# Antibody mutations at the interface with the toxin RelE

The target is the addiction module toxin RelE from unclassified Candidatus Peregrinibacteria, possibly a single domain of it.

Target sequence: MMQILITRYFLQQAKKLKRKFPHLKEDLIKNLESFVPGNEIHIKKSIFKIRIKSQDLNKGKSGGLRSYVYLYQQKNLIIPICIYFKSEQESITEKVLDFHSKKTLEEIITKIAG

Starting antibody Fv, numbered sequentially along each chain: VH: EVKLHQSGAELVNPGASVKISCKAPGYGFRVLFTEWVKQRPGHGLEWIGEIQPYKGKTNYNEKFKDKATFTADTSSNTAYMQLSSLTSDDSAVYYCAKSLVVYWGQGTTVTVSS VL: DIELTQSPSSMYASLGERVTITCKASQDIDENLNWFQQKPGKSPKTLIYHADYLFDGVPSRFSGSGSGQDYSLIISSLEFEDMGIYYCLQNFSYPNTFGGGTKLELK

A model of the two together, with the target as the first chain:
């Protein structure tokens, strides 16, 4: 069974989308639980780009929410890095992805320091 | 500063068993694996395997599957490695690590008399 | 098993010198590589994770680079406290494996 680890850093990003996507948490979890790496776009560093199917989007609209996730397949662990609404942000650059990735992993790594 | 706290040094007879503990401070990392690593003088580092404390899931390096047994006590945030049928080749410093092999314990020296 | 070959196995360098240590994997590990420093009698300390992310508290003279099979640890200007043994680790595919180490000594 795939385990989902959600950071505070990711939650801060998700809060910015709550107004448009009141069911974001539910939709995110459903999409992550159904994750199959062969069906998703591999980027680098075990990061995959996924589409989040949202119940808050109008019928007929595609490609609304995008998320990048770490997949630690050997450990059955998936960690969302960032999320954005495509119509507000065309795409993210590799440097922006690396920034989000680093912030996500820093939080995970430092949680032991607790 | 993060400290994984390991049990003290062991001097043991050939053929005996020893059980090493690794206590992690904090919570939230029960879902992440505790890694075990062997270091003999002049031989570098060898990955023994890992345990996920929450679920008790284990992954062993094939070289150590008949030597090491992992357990965990989630109520005390403590992981254990038992080494059995000790020989002089088992004399080493043993480390635990967590957070994707980023935080390390102080090491436990095991000396098998012969 | 993924083999990690570190080069050199040992080296001497002068204070202020730029030092490069390499780690070559036997297959593509998709930048899932950590670098550690170990001083005598001490546990390893993480310097770099995910090929090029500097661990918090590590001096900025340390950096990592690489992709695919070829990775490097770079010390831009060697300092006395940088003496020790450096290891790489891949955590891409079981079993996780370490490089053989690179011993760095003051010339």
């Amino acid at each position: 069974m795939m385990q989902i680890l959600i950071t505070r850093y990711f939650l801060q990003q998700a809060k910015k989308l709550k107004r448009k996507f009141p069911h974001l948490k539910e939709d995110l979890i459903k999409n992550l639980e159904s994750f199959v790496p062969g069906n998703e776009i591999h980027i680098k560093k075990s990061i995959f780009k996924i589409r989040i199917k949202s119940q808050d989007l109008n019928k007929g609209k595609s490609g609304g929410l995008r998320s990048y996730v770490y997949l630690y397949q050997q450990k059955n662990l998936i960690i969302p890095i960032c999320i954005y609404f495509k119509s507000e942000q065309e795409s993210i650059t590799e440097k922006v992805l690396d920034f989000h990735s680093k912030k996500t992993l820093e939080e995970i790594i430092t949680k032991i320091a607790g | 500063e993060v400290k994984l706290h390991q049990s003290g040094a062991e001097l043991v007879n050939p053929g005996a068993s020893v059980k090493i503990s690794c206590k992690a401070p904090g919570y939230g990392f029960r879902v992440l694996f505790t890694e075990w690593v062997k270091q003999r003088p002049g031989h570098g580092l060898e990955w023994i395997g890992e345990i996920q404390p929450y679920k008790g899931k284990t992954n062993y390096n094939e070289k150590f599957k008949d030597k090491a047994t992992f357990t965990a006590d989630t109520s005390s945030n403590t992981a254990y490695m038992q080494l059995s049928s000790l020989t002089s080749d088992d004399s080493a410093v043993y480390y635990c690590a967590k957070s994707l092999v980023v935080y390390w314990g102080q090491g436990t020296t095991v000396t098998v008399s012969s | 098993d993924i083999e990690l070959t570190q080069s050199p196995s040992s080296m001497y360098a002068s204070l202020g010198e730029r030092v490069t240590i390499t780690c070559k994997a036997s297959q593509d590990i998709d930048e899932n590589l950590n670098w550690f420093q170990q001083k005598p009698g001490k546990s390893p300390k993480t310097l770099i994770y995910h090929a090029d992310y500097l661990f918090d508290g590590v001096p900025s003279r340390f950096s990592g680079s690489g992709s695919g099979q070829d990775y490097s640890l770079i010390i831009s200007s060697l300092e006395f406290e940088d003496m020790g043994i450096y290891y790489c680790l891949q955590n891409f595919s079981y079993p996780n494996t370490f490089g053989g180490g690179t011993k760095l000594e003051l010339k």

All structures and effects on binding described here are computed predictions, not measurements.

## 1. Heavy Val102Lys

Heavy Val102Lys makes predicted affinity much lower, and the starting design is kept. The valine, in CDR-H3, packs against Ile109 on a target helix. The variant cannot be placed reliably on the target, so its contacts are unknown. A long, charged lysine is probably a poor substitute beside this hydrophobic residue.

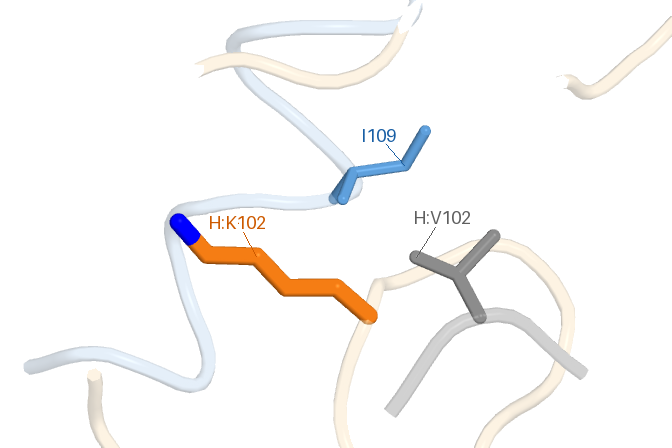
Heavy Val102Lys, overlaid on the earlier pose near target Ile109, with the old side chain gray, the new one orange and the target blue. Here and below, any dashes link polar atoms that lie close in one sampled model; the text counts only contacts that most of the models share.

## 2. Light Tyr49Phe + Tyr53Trp + Phe92Leu + Asn96Gly

With light Tyr49Phe + Tyr53Trp + Phe92Leu + Asn96Gly, predicted affinity is far lower. In the starting design, light Tyr49 covers target Leu105 and Ile109, and light Tyr53 lies against target Lys45, Ser101 and Leu105. Light Phe92 hydrogen-bonds through its backbone to target Gln74, which light Asn96 only grazes. No dependable pose emerges for the variant, and the loss cannot be assigned to any one mutation.

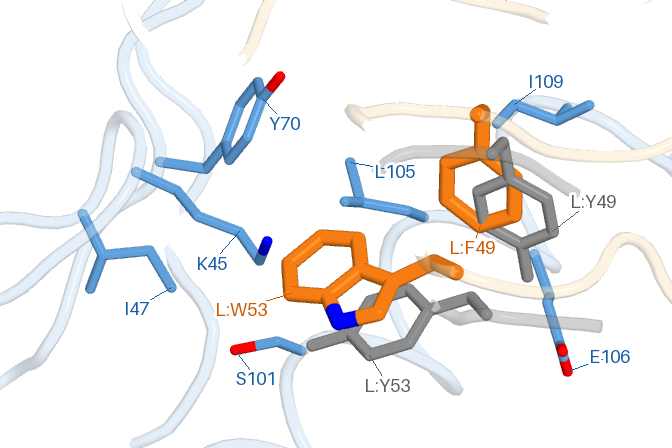
Light Tyr53Trp and Tyr49Phe with target residues including Lys45, Leu105 and Ile109.

## 3. Light Tyr49Asn

Predicted affinity is lower for light Tyr49Asn. This framework position loses the ring that rests on target Leu105 and Ile109, and the binding mode again becomes uncertain. A small, polar asparagine presumably cannot cover the same hydrophobic surface.

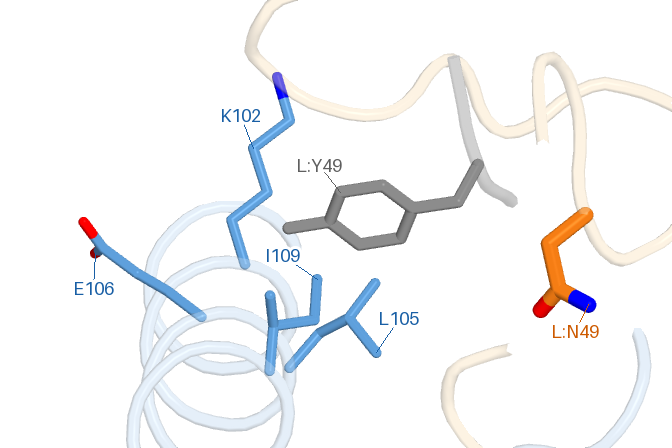
Light Tyr49Asn beside target Lys102, Leu105, Glu106 and Ile109.

## 4. Light Leu54Glu

Light Leu54Glu leaves predicted affinity essentially unchanged and is not adopted. The CDR-L2 leucine only brushes target Lys102, and the glutamate finds no lasting partner. Hydrogen bonds appear elsewhere, including from light Tyr53 to target Asp98 and Ser101, without net benefit. The position seems too peripheral for the added charge to matter.

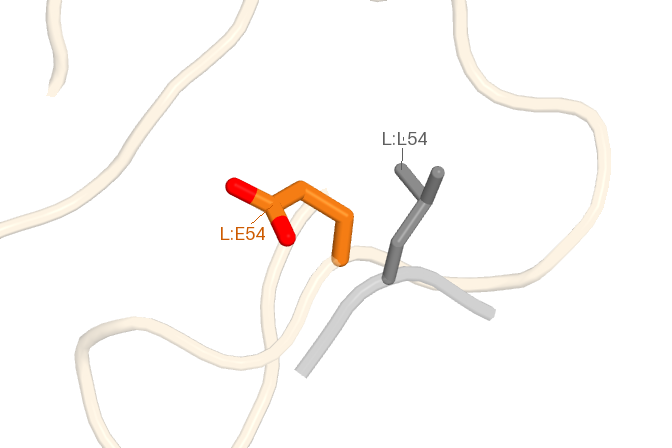
Light Leu54Glu, with no target residue near enough to be drawn.

## 5. Heavy Lys98His

Heavy Lys98His gives much higher predicted affinity and becomes the best design so far. Both side chains pack against target Ile112 from CDR-H3. Elsewhere, light Tyr53 gains a hydrogen bond to target Ser101, and light Tyr94 changes how it bonds to target Gln74. These shifts do not readily explain so large a gain. A compact, mostly neutral ring may suit the isoleucine better than a charged lysine.

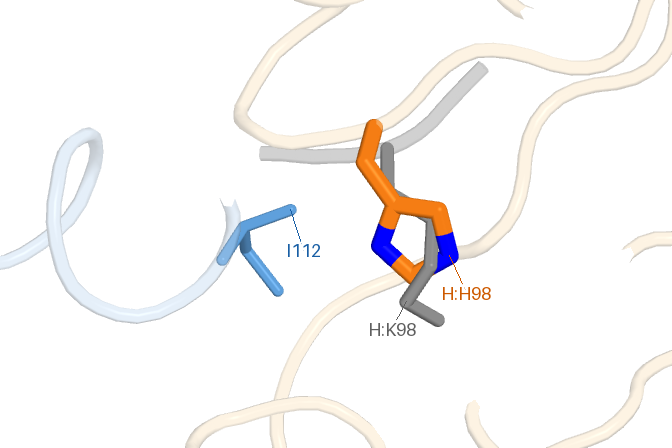
Heavy Lys98His against target Ile112.

## 6. Heavy Tyr27Phe + His98Gly and light Tyr53Lys + Ser93Ala

Combining heavy Tyr27Phe + His98Gly with light Tyr53Lys + Ser93Ala leaves predicted affinity far lower than in the best design so far. Heavy Gly98 has no side chain to reach target Ile112, and heavy position 27 loosens its contact with target Lys111. Light Lys53 loses the tyrosine's hydrogen bonds to target Asp98 and Ser101 and brings a positive charge close to target Lys45. Light position 93 stays marginal. Lost packing and repulsion are both plausible causes.

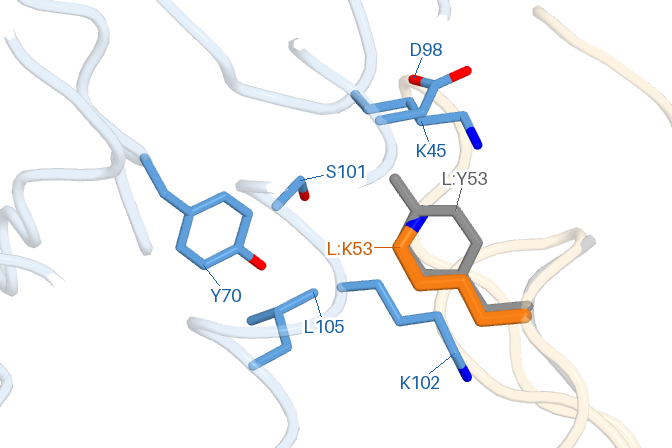
Light Tyr53Lys among target Lys45, Asp98, Ser101, Lys102 and Leu105.

## 7. Heavy Ser99Gly

Predicted affinity is higher with heavy Ser99Gly, which is carried forward alongside heavy His98. The CDR-H3 serine packs against target Ile109, whereas glycine only skims Ile109 and Ile112. Light Asp30 adds packing against target His42, but the local contacts do not account for the gain. Removing a hydroxyl from a hydrophobic patch may help, as may the glycine's backbone freedom.

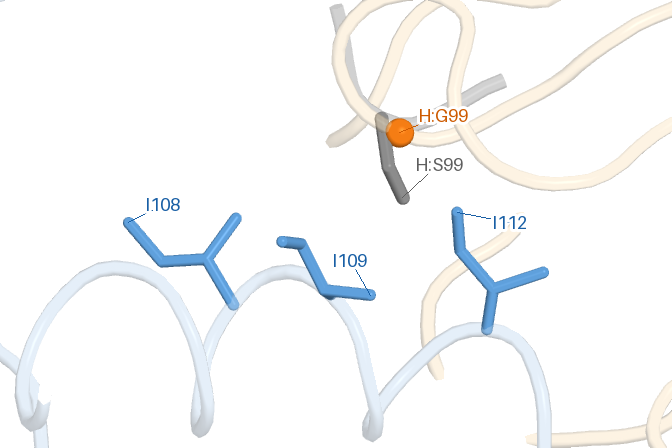
Heavy Ser99Gly near target Ile108, Ile109 and Ile112.

## 8. Light Asn32Pro

For light Asn32Pro, predicted affinity is much lower. This CDR-L1 position trades a hydrogen bond to target Ser46 for packing against target Tyr72. Nearby light Asp30 also loses its contacts with target His42 and Lys44. Proline restricts the backbone and lacks an amide hydrogen, so it may distort the loop that positions the aspartate.

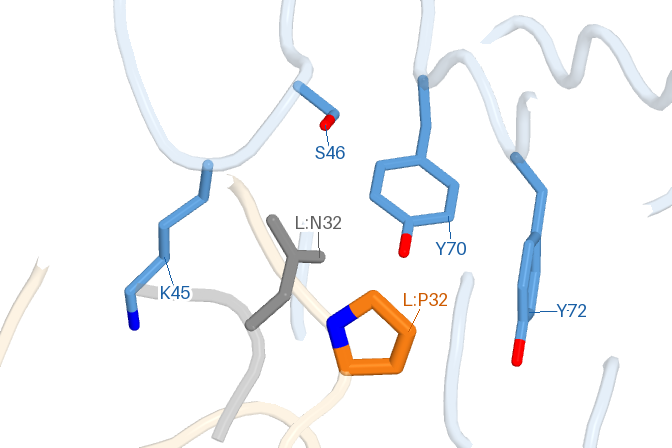
Light Asn32Pro with target Lys45, Ser46, Tyr70 and Tyr72.

## 9. Light His50Tyr

Light His50Tyr results in lower predicted affinity. The CDR-L2 histidine packs among target Lys45, Tyr70 and Leu105 and hydrogen-bonds to target Tyr72. Tyrosine keeps much of this but loses the Tyr70 contact and a backbone hydrogen bond to Lys45. Heavy-chain contacts also rearrange, with heavy Leu32 leaving target Ile108, which suggests that the larger ring shifts the antibody's fit.

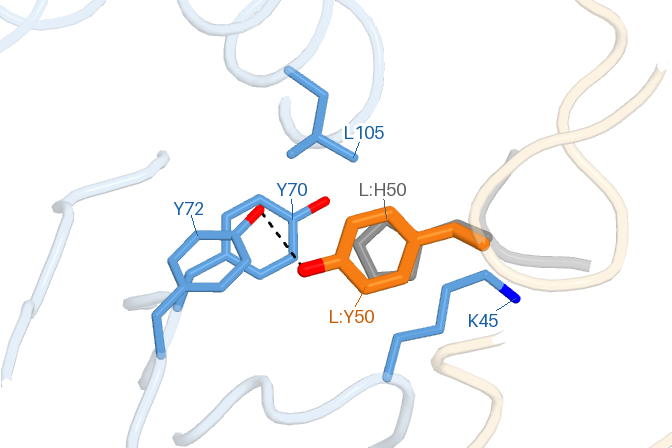
Light His50Tyr among target Lys45, Tyr70, Tyr72 and Leu105.

## 10. Heavy Leu100Trp

Predicted affinity is far lower after heavy Leu100Trp. The CDR-H3 leucine makes only slight contact with target Tyr72 and Leu105, while tryptophan presses against target Tyr72, Lys75, Ile108 and Ile109. However, heavy Leu32 loses target Ile108, heavy Gln52 loses its hydrogen bond to target Gln3, and light Asp30 leaves target Lys44. The bulky indole probably gains its contacts by displacing other parts of the interface.

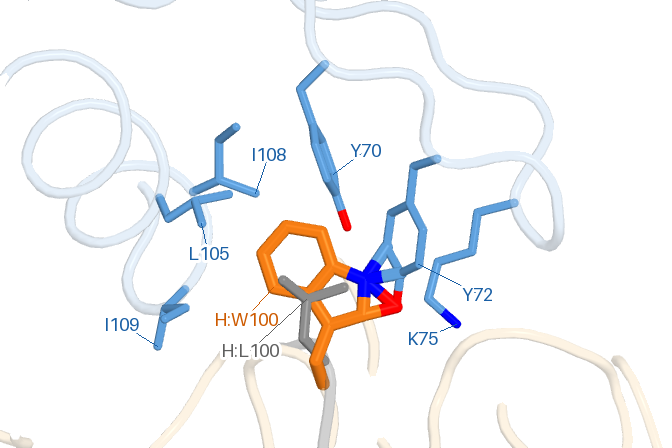
Heavy Leu100Trp with target residues including Tyr72, Lys75, Ile108 and Ile109.

## 11. Heavy Tyr27Ile and light Glu31Ser + Asn32Leu + Phe92Tyr

Heavy Tyr27Ile with light Glu31Ser + Asn32Leu + Phe92Tyr yields higher predicted affinity, and all four join the best design so far. Heavy position 27 exchanges packing on target Lys111 for a hydrogen bond between their backbones. Light Ser31 gives up the glutamate's salt bridge to target Lys45 but still packs there, and light Tyr92 remains marginal.

Light Leu32 replaces the hydrogen bond to target Ser46 with packing against Ser46 and Tyr72, while the backbone pairing of light Asp30 moves from target Lys45 to Ser46. Leucine may supply hydrophobic contact without proline's constraint, although no mutation here is tested alone.

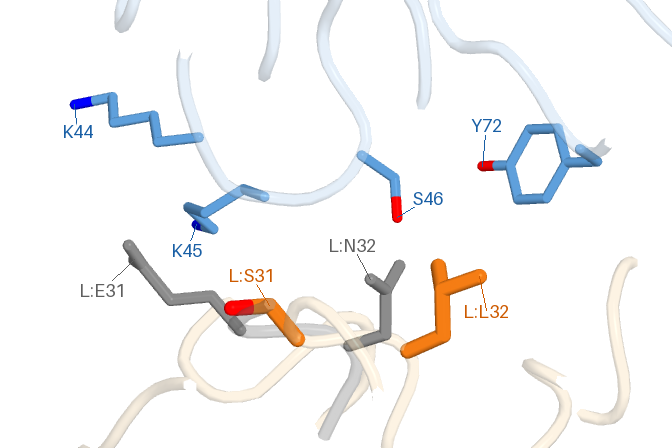
Light Asn32Leu and Glu31Ser with target Lys44, Lys45, Ser46 and Tyr72.

## 12. Heavy Phe33Gln + Glu50Asp + His98Leu and light Phe55Met

With heavy Phe33Gln + Glu50Asp + His98Leu and light Phe55Met, predicted affinity is lower. Heavy Gln33 still packs on target Lys75 and adds a hydrogen bond to its backbone, heavy Asp50 keeps the salt bridge to Lys75, and heavy Leu98 still meets target Ile112. Light Met55 largely loses the phenylalanine's contact with target Ile109, and light Asp30 loses several interactions with target Ser46. These losses may outweigh the new polar contacts, but the individual effects are unresolved.

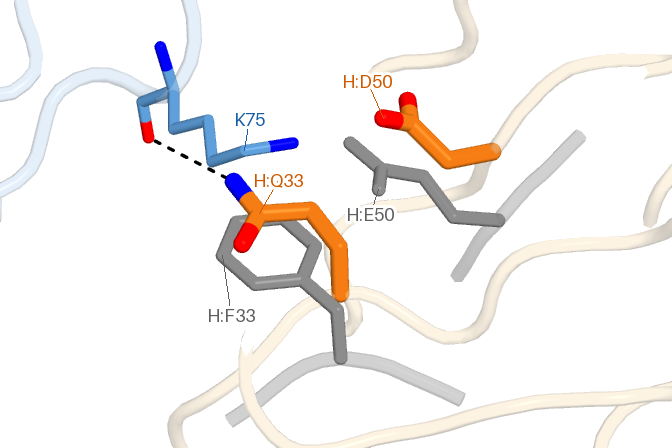
Heavy Phe33Gln and Glu50Asp beside target Lys75.

## 13. Heavy Glu35Asp

Predicted affinity is about the same with heavy Glu35Asp, so the glutamate stays. The shorter CDR-H1 side chain no longer forms a salt bridge with target Lys75. That bridge may be dispensable because heavy Glu50 pairs with the same lysine.

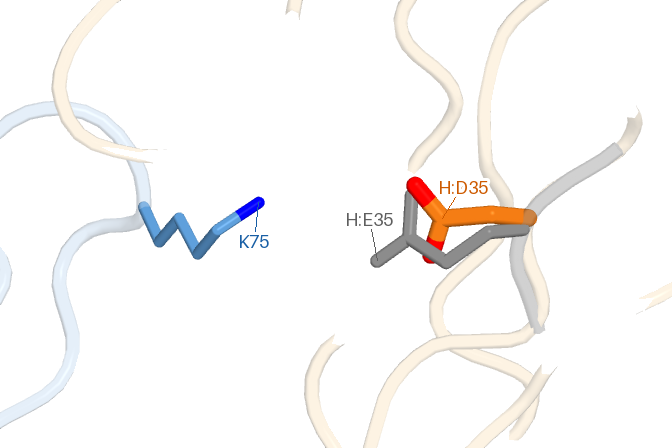
Heavy Glu35Asp near target Lys75.

## 14. Heavy Ile27Val and light Asp30Ser + Ser31Ile + Tyr53Lys

The set of heavy Ile27Val and light Asp30Ser + Ser31Ile + Tyr53Lys has much lower predicted affinity. Light Ser30 retains almost nothing of the aspartate's hydrogen-bond network with target His42, Lys45 and Ser46. Light Lys53 gives up packing on target Lys102 and Leu105 and again sits near the like charge of Lys45. Heavy Val27 loses the backbone bond to target Lys111, while light Ile31 still packs on Lys45. The dismantled network and the repulsion are likely contributors, though neither is isolated.

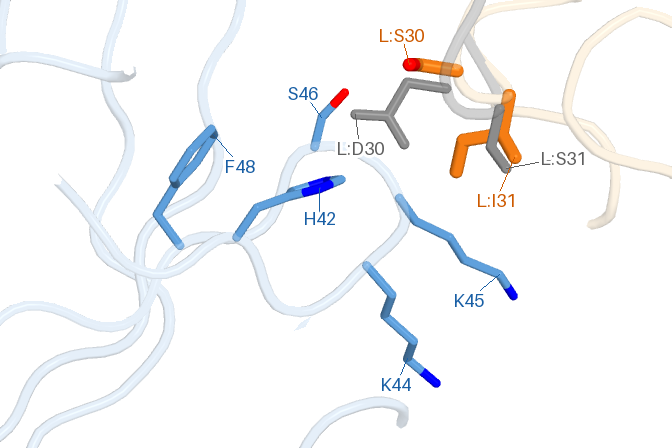
Light Asp30Ser and Ser31Ile with target His42, Lys44, Lys45, Ser46 and Phe48.

## 15. Heavy Glu35Tyr

Heavy Glu35Tyr produces no clear change in predicted affinity and is not retained. Tyrosine removes the salt bridge to target Lys75 and makes only glancing contact with it. Together with the aspartate result, this suggests that the position tolerates changes in both size and charge.

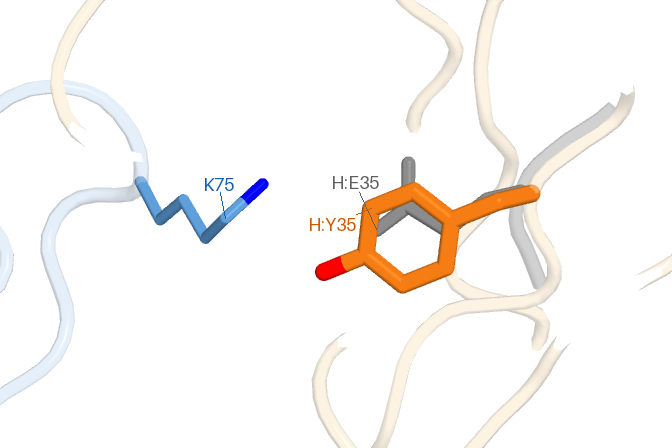
Heavy Glu35Tyr near target Lys75.

## 16. Heavy Val31Ala and light Tyr53Arg + Ser93Thr + Tyr94Leu

Predicted affinity is lower for heavy Val31Ala combined with light Tyr53Arg + Ser93Thr + Tyr94Leu. Heavy Ala31 loses most of the valine's packing on target Leu5. Light Arg53 hydrogen-bonds to target Ser101 but leaves Leu105 and places a positive charge near Lys45. Light positions 93 and 94 meet target Gln74 much as before. This is the third unfavorable variant with a basic residue at light position 53, which is consistent with repulsion, though each carries other mutations.

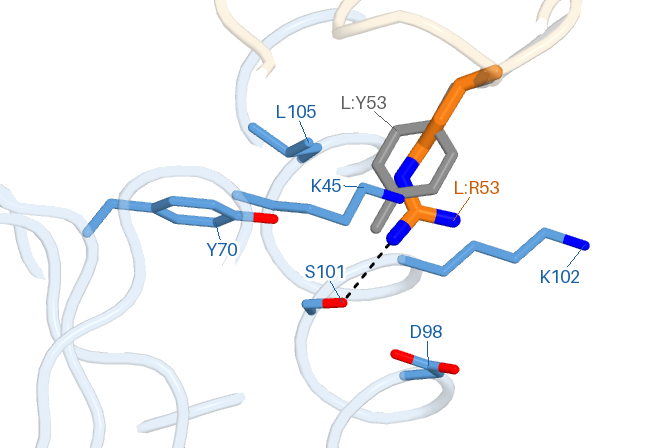
Light Tyr53Arg among target Lys45, Asp98, Ser101, Lys102 and Leu105.

## 17. Light Asp52Gly

Light Asp52Gly gives lower predicted affinity. The CDR-L2 aspartate forms a salt bridge with target Lys45, whereas glycine makes no persistent contact. Light Phe55 also loses its packing on target Ile109. The aspartate probably contributes directly through its charge and may also steady the loop.

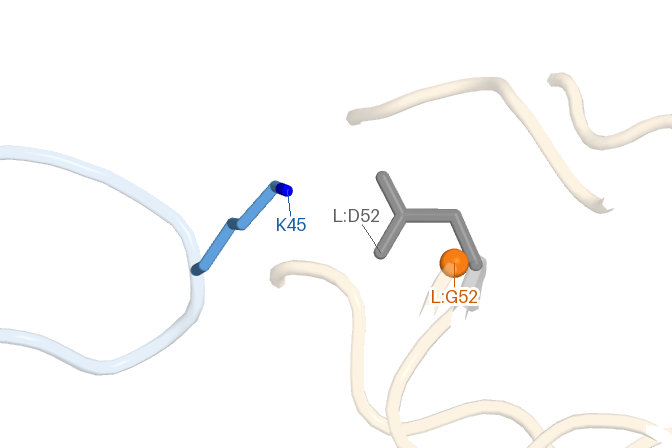
Light Asp52Gly near target Lys45.

## The final design and what the predictions favor

The best design overall comes from trial 11 and carries heavy Tyr27Ile + Lys98His + Ser99Gly and light Glu31Ser + Asn32Leu + Phe92Tyr. Its predicted affinity is much higher than that of the starting design, and its interface is modelled with confidence.

Final sequence: VH: EVKLHQSGAELVNPGASVKISCKAPGIGFRVLFTEWVKQRPGHGLEWIGEIQPYKGKTNYNEKFKDKATFTADTSSNTAYMQLSSLTSDDSAVYYCAHGLVVYWGQGTTVTVSS VL: DIELTQSPSSMYASLGERVTITCKASQDIDSLLNWFQQKPGKSPKTLIYHADYLFDGVPSRFSGSGSGQDYSLIISSLEFEDMGIYYCLQNYSYPNTFGGGTKLELK

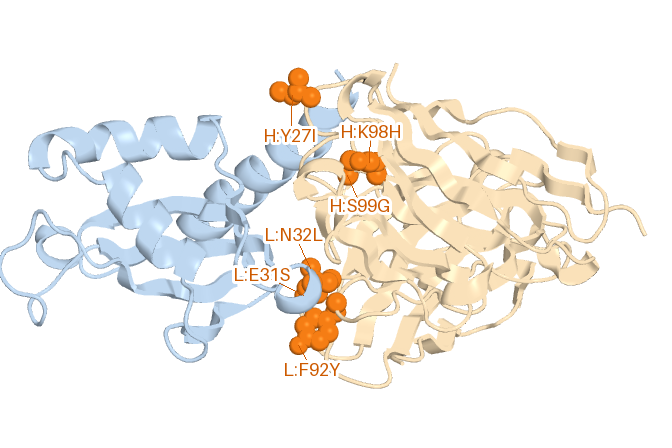
The final complex, with the target pale blue, the antibody pale orange and side chains that differ from the start as orange spheres.

Over target Leu105, Ile109 and Ile112, the predictions favor largely uncharged, closely fitting side chains: light Tyr49, Tyr53 and Phe55, and heavy His98 and Val102. Heavy position 99 does better as glycine than as serine. Lysine at heavy 102 and asparagine at light 49 are disfavored, and extra bulk at heavy 100 or light 50 costs predicted affinity.

Around target His42, Lys45 and Ser46, they favor a hydrogen-bonding aspartate at light 30 and a salt-bridging one at light 52. Leucine at light 32 suits Ser46 and Tyr72, whereas proline is best avoided, as are basic residues at light 53. Support for light Asp30, Leu32, Tyr53 and Phe55 comes only from combined mutations.

Target Lys75 is met by heavy Phe33 and Glu50, and its second salt bridge, from heavy Glu35, appears optional. Across the interface, the predictions favor fit and compatible charge over simply adding contacts.